# Minibinder variants against a BrnT family toxin

The target was a BrnT family toxin from Pseudomonadota.

Target sequence: MDITYDSVKHDRNIRERGLSFARVAEVDFNTALIFPDTRKEYGETRYIALCYLDGRLHVLCFTETGMGIRVISFRKANAREVKRHGKPQTID

Starting binder: MSREELAEQGKEKIKKFLEEFLKDYIVDYEKLPVNEINEFTKEDEDFEITARVSRQSDGKHAMIFLELKEKETGQVVVYLIYEKLKRR

Backbone model:
């Protein structure tokens, strides 16, 4: 699917978190837990995905586009989120 | 019940719908135009499930965006992105 994003937000996320939005393309969405983001009125429907990248739980905020998604934010899950929703990491 | 718990429960319902949907309304992936969205809806007493299906530009798989809406409130309670590999 197409992965799109704001280049300014993407660059900031690399600087502040070491995490490129482009890496969302590596997420297996078949295993993601996704639900609407209802934290405020955005003028569009936003979703939150709890998903795995490199065996680590992440939190992705996105909107649906015609052929994919637009990434709004992408970060590692914090310890509380991992405890609540994470499966044990698969370490080979 | 938290949003995360609702999403977890709804994920199982939407997966079952997807299995039945693929059997009953066989999405002939090879006949879909590339880069075109096709929408399908099914419901039961409490929920409406909408599938938006698009053949990806590689021509090898479809993306299925699934939305589970609670009929009483009109609110989306579960969302799923599913990738269907091309059948032969």
């Amino acid at each position: 699917m197409d992965i799109t994003y704001d280049s300014v937000k993407h660059d900031r996320n690399i600087r502040e978190r070491g995490l490129s939005f482009a890496r969302v393309a590596e997420v297996d969405f078949n295993t993601a837990l996704i639900f609407p983001d209802t934290r405020k009125e955005y003028g569009e429907t936003r979703y939150i995905a709890l998903c795995y990248l490199d065996g680590r739980l992440h939190v992705l905020c996105f909107t649906e586009t015609g052929m994919g998604i637009r990434v709004i934010s992408f970060r590692k899950a914090n310890a509380r989120e991992v405890k609540r929703h994470g499966k044990p990491q698969t370490i080979d | 019940m938290s949003r995360e718990e609702l999403a977890e429960q709804g994920k199982e319902k939407i997966k079952k719908f997807l299995e039945e949907f693929l059997k009953d309304y066989i999405v002939d992936y090879e006949k879909l135009p590339v880069n075109e969205i096709n929408e399908f809806t099914k419901e039961d007493e409490d929920f409406e499930i909408t599938a938006r299906v698009s053949r990806q530009s590689d021509g090898k798989h479809a993306m299925i965006f699934l939305e589970l809406k609670e009929k009483e409130t009109g609110q989306v309670v579960v969302y799923l992105i599913y990738e269907k590999l091309k059948r032969r």

All structures and binding outcomes here were computed, not measured.

## N35G/I37V

N35G/I37V left predicted affinity about level with the starting design, which remained the current lead. Both positions lay in a binder loop. Glycine gave up most of N35's packing against target M67, while the shorter valine still reached target G66.

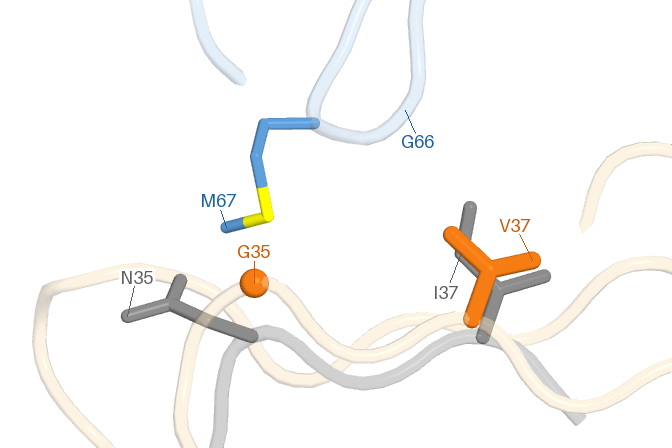
N35G/I37V near target G66 and M67, with old side chains gray, new ones orange and target residues blue. The close-ups each come from a single predicted structure, whose polar contacts are dashed; the text counts only contacts that most of the models share.

## F65N/E83Q

F65N/E83Q was predicted to be harmless but brought no gain and was not kept. In binder strand 3, N65 replaced aromatic packing against target E64 and G68 with a hydrogen bond to E64. In strand 4, Q83 retained a backbone hydrogen bond to target N30 and added contact with target M1, so gains may have offset losses.

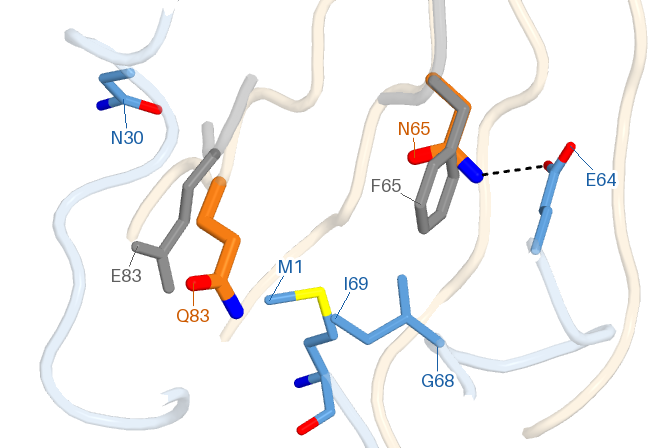
F65N/E83Q with target M1, N30, E64 and G68.

## R3L/T73S

Predicted affinity increased greatly with R3L/T73S, which became the current lead. In binder helix 1, R3 had rested against target F35; leucine covered both L33 and F35, a good chemical match for this hydrophobic patch. Loop position 73 had no lasting target contact before or after, making R3L the likelier cause, though it was not tested alone.

The binder also shifted. Its E4 traded packing on target F35 and H85 for a hydrogen bond to H85, and its Q56 bonded to the backbone of target M67.

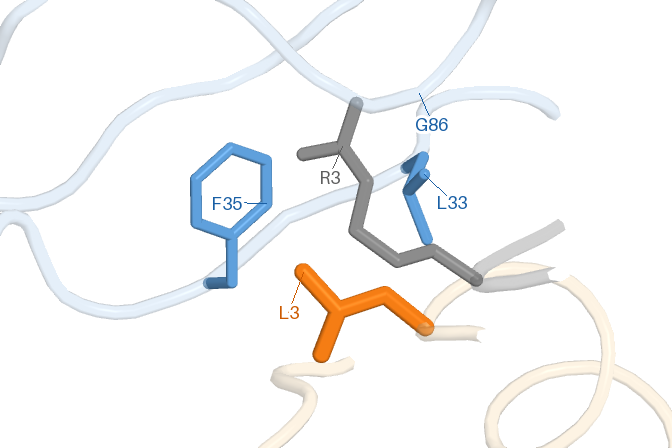
R3L beside target L33 and F35, with the old binder overlaid on the new pose.

## E20K/K69R

With E20K/K69R, computed binding went down sharply. Neither binder position, in helix 1 and strand 3 respectively, held a stable target contact before or after, yet the binder docked differently. E20K reversed a charge, but the contacts did not explain the loss.

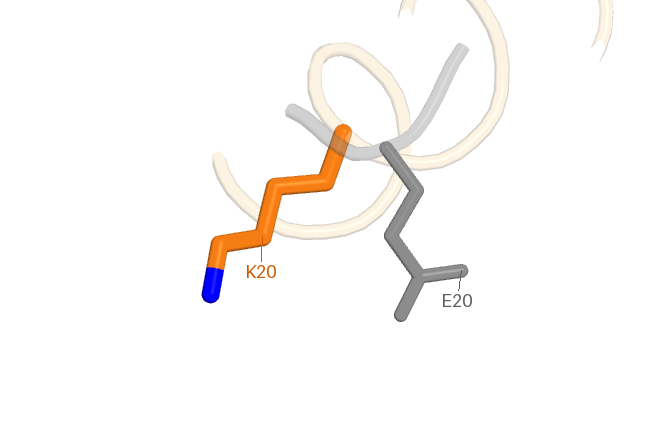
E20K with the old binder overlaid on the new pose and no target residue near enough to draw.

## L3I/I37T

L3I/I37T was predicted to be very harmful. Binder I3 lost leucine's hold on target L33 and F35, while T37 exchanged packing on target G66 for a hydrogen bond to its backbone. The pose moved, breaking the bond between binder Q56 and target M67. Isoleucine branches closer to the backbone than leucine and may have fitted poorly, although either mutation could have been responsible.

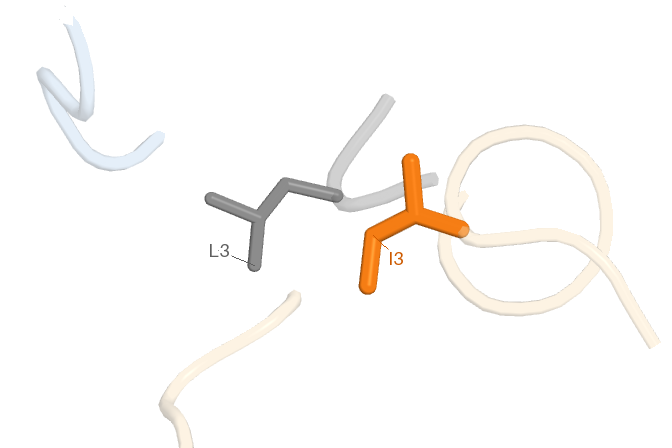
L3I with the old binder superimposed on the new pose and no target residue in drawing range.

## L80F/Y82L

Predicted affinity decreased steeply for L80F/Y82L. In binder strand 4, L80 had nestled against target M1 and F29, whereas phenylalanine found no lasting contact. Binder Y82 had packed against target M1 and bonded to its backbone; leucine only grazed target N30. The binder shifted, and its L3 left target F35. The rigid ring at position 80 may have been too bulky, but the two effects were not separated.

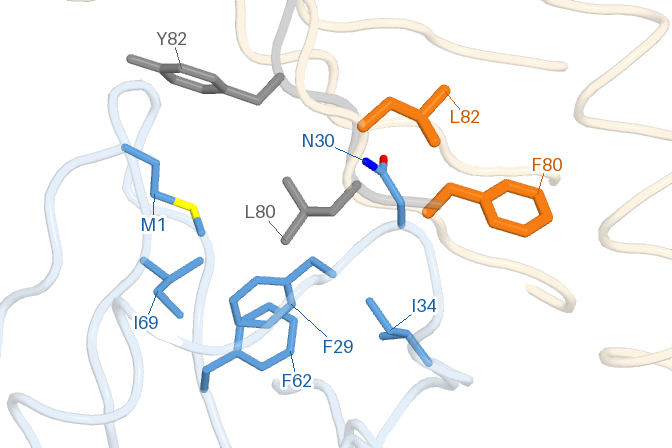
L80F/Y82L among target M1, F29, N30 and I34.

## M63F

Computed binding went up with M63F, which joined R3L/T73S in the current lead. In binder strand 3, methionine had packed only against target G68, while phenylalanine also reached target M1 and M67. The broad ring probably buried more nonpolar surface against these methionines, outweighing the loss of binder Y82's hydrogen bond to target M1.

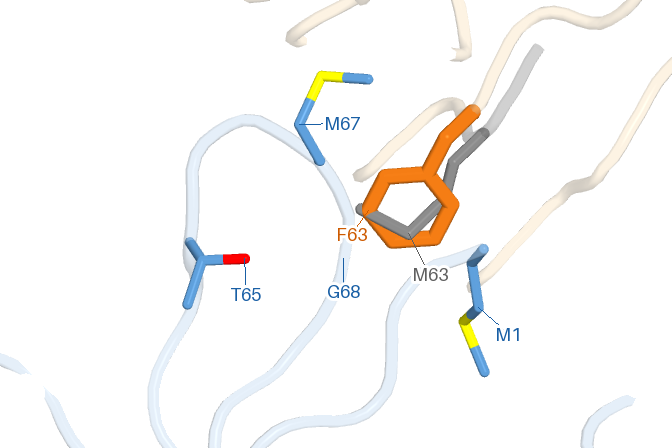
M63F with target M1, M67 and G68.

## A7S

A7S made little difference to predicted affinity and was not carried forward. Alanine and serine alike only brushed target L33 from binder helix 1, so the added hydroxyl presumably had little to disturb.

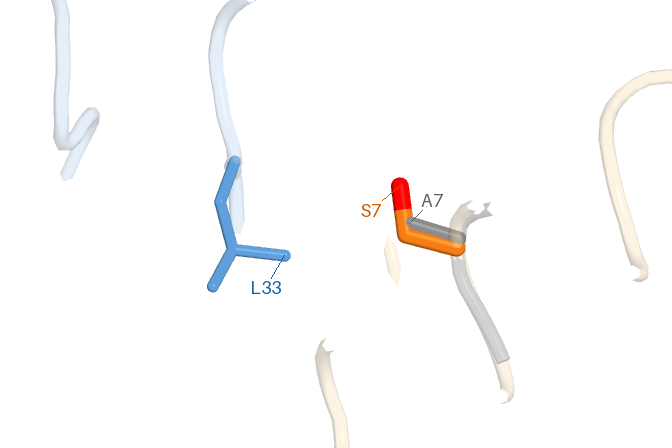
A7S next to target L33.

## N35G

On its own, N35G sent computed binding far down. The binder loop again lost most of its contact with target M67, and this time the binder adopted a different pose. Glycine removes the side chain and loosens the backbone. Because it had been tolerated alongside I37V in the starting design, its cost apparently depended on the surrounding sequence or pose.

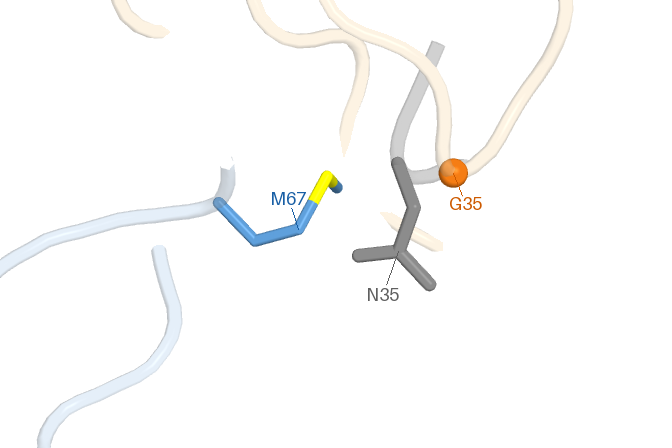
N35G near target M67, with the old binder laid over the new pose.

## L3Q/I37V

A large decrease in predicted affinity followed L3Q/I37V. Binder Q3 only skimmed target F35, P36 and T38, whereas V37 preserved the contact with target G66. As the pose shifted, binder S54 and Q56 lost their hydrogen bonds to the target backbone at G66 and M67. Placing a polar amide at the hydrophobic patch seemed the likelier cause, though it was not isolated.

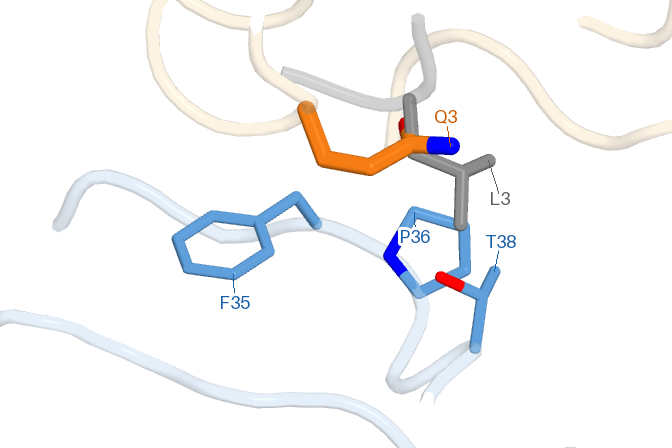
L3Q near target F35, P36 and T38, with the old binder overlaid on the new pose.

## A7S/Y82T

Computed binding held steady with A7S/Y82T, and the current lead stood. Binder S7 stayed at the fringe, near target A32 and L33. Binder T82 replaced tyrosine's packing on target M1 with a hydrogen bond to its backbone, suggesting that the ring was dispensable.

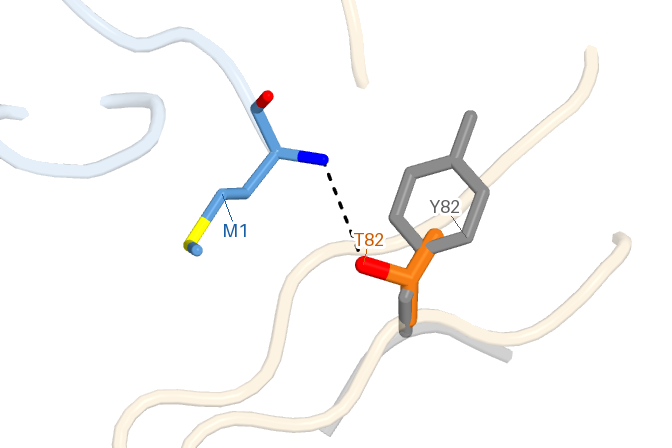
Y82T beside target M1.

## E4R/F65Y

E4R/F65Y was predicted to be harmful. Binder E4 had packed against target L33 and hydrogen-bonded to target H85; arginine made only glancing contact with target L33 and the like-charged K87. Binder Y65 gained a hydrogen bond to target Y47 but lost phenylalanine's contact with target F62. Either loss could have contributed.

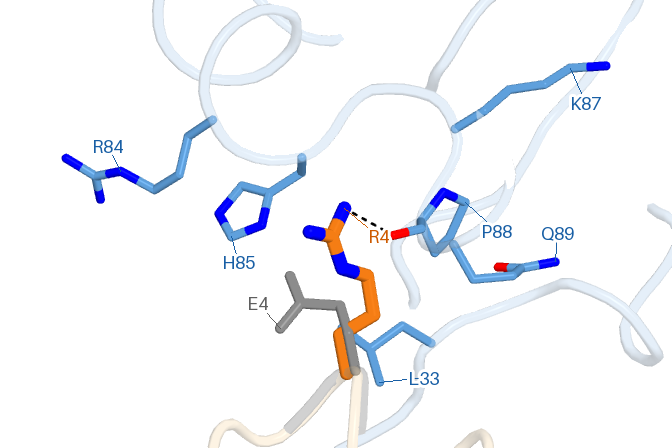
E4R with target L33, R84, H85 and K87.

## E4Q/S54E

Predicted affinity decreased drastically with E4Q/S54E. The binder could not be placed reliably, so its new contacts were unknown. In the current lead, E4 bonded to target H85, and S54 in strand 2 bonded to the backbone of target G66. Glutamate is larger than serine and normally cannot donate a side-chain hydrogen bond, but neutralizing position 4 might also have mattered.

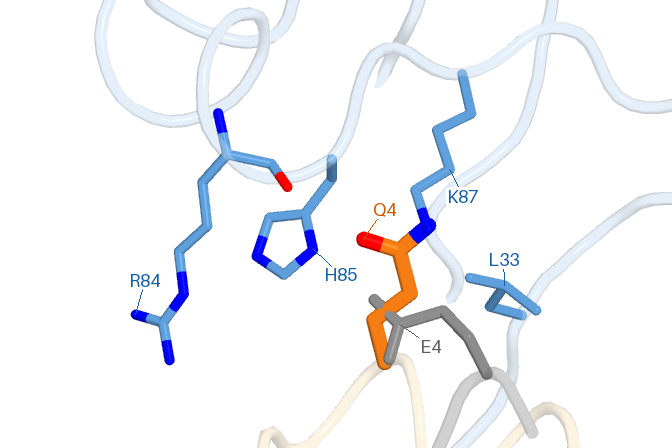
E4Q with target L33, R84, H85 and K87.

## E4M/F65R

Computed binding went down heavily for E4M/F65R. Binder M4 lay against target F35 and H85 without glutamate's hydrogen bond. Binder R65 formed a salt bridge with target E64 and bonded to the target backbone at T65, G66 and G68, but left target Y47 and F62. The pose shifted, and binder S54 and Q56 lost their hydrogen bonds. The new polar contacts apparently could not repay these losses.

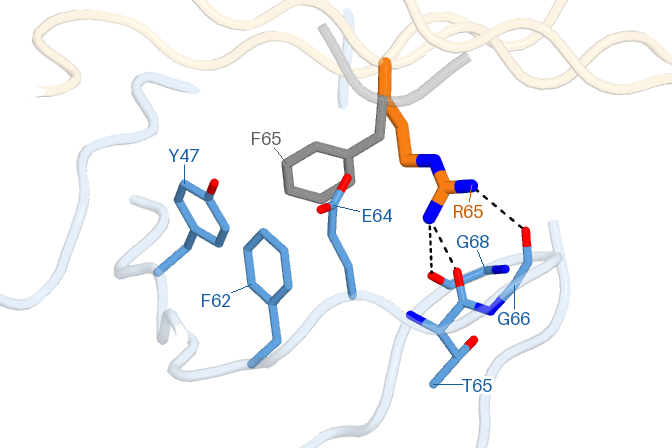
F65R among target Y47, F62, E64, T65, G66 and G68.

## L3S/R52K

With L3S/R52K, predicted affinity decreased. Binder S3 still touched target L33 but no longer reached F35. In binder strand 2, K52 kept the salt bridge to target E64 without arginine's additional packing. Both smaller side chains thus gave up some contact.

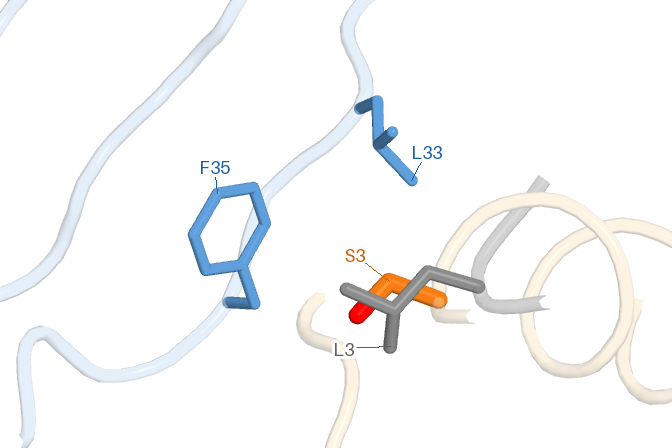
L3S beside target L33 and F35.

## S54N/V78W

S54N/V78W was predicted to be severely harmful. Binder V78 in strand 4 had paired backbone to backbone with target I34 and packed against target I34 and Y47. Tryptophan instead lay on target L33, and binder Y79 moved onto I34 as the pose shifted. Binder N54 bonded to the backbone of target M67 rather than G66. The bulky indole may have disrupted strand pairing, though S54N could have shared the blame.

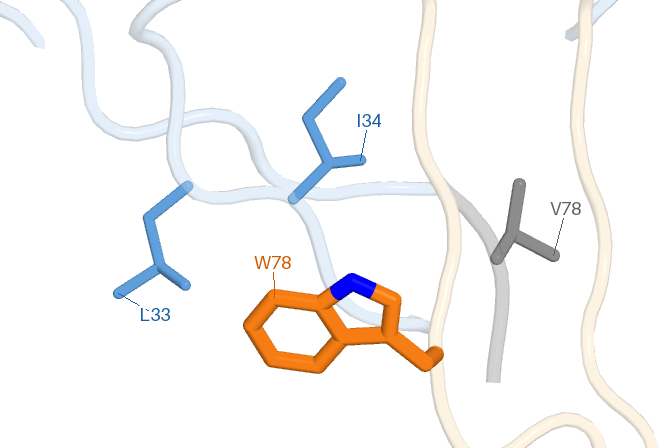
V78W near target L33 and I34, with the old binder superimposed on the new pose.

## R52K

R52K alone left computed binding essentially unchanged and was not adopted. Lysine again kept the salt bridge to target E64 while losing the packing, so charge appeared sufficient here. This pointed to L3S as the main liability in L3S/R52K.

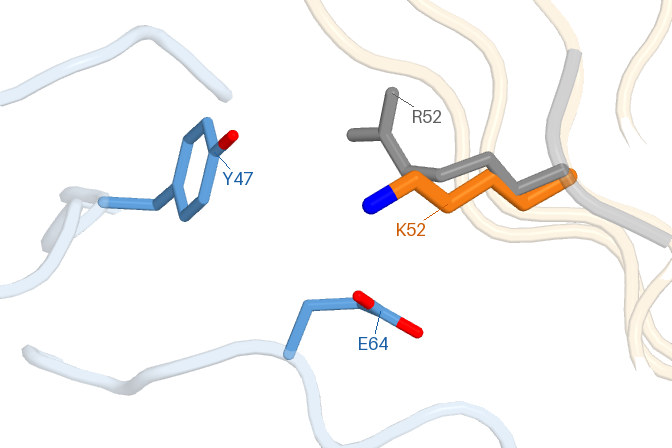
R52K with target Y47 and E64.

## The final design and what the target favored

The best design carried R3L/M63F/T73S, with far higher predicted affinity than the start and a confidently modelled interface.

Final binder: MSLEELAEQGKEKIKKFLEEFLKDYIVDYEKLPVNEINEFTKEDEDFEITARVSRQSDGKHAFIFLELKEKESGQVVVYLIYEKLKRR

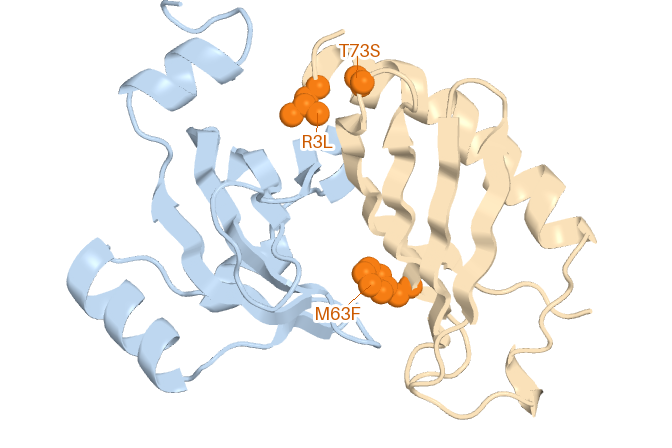
The final complex, with the target pale blue, the binder pale orange and side chains differing from the start as orange spheres.

The predictions favored well-fitted hydrophobic side chains on the binder: leucine at 3 against target L33 and F35, and phenylalanine at 63 against target M1, M67 and G68. Binder F65 covered target Y47 and F62, although asparagine had been tolerated there in the starting design. Along strand 4, moderately sized V78 paired with target I34, and L80 met target M1, F29 and I34.

Around this core, the favored polar residues were binder E4 for target H85, arginine or lysine at 52 for target E64, and N35, S54 and Q56 along the target's G66–M67 loop. Binder positions 7 and 82 accepted small hydroxyl side chains.

The predictions argued against replacing leucine at 3 or glutamate at 4, placing large aromatics at 78 or 80, or introducing glycine at 35 in the final design. Most of these cautions came from paired mutations, so individual blame remained an inference.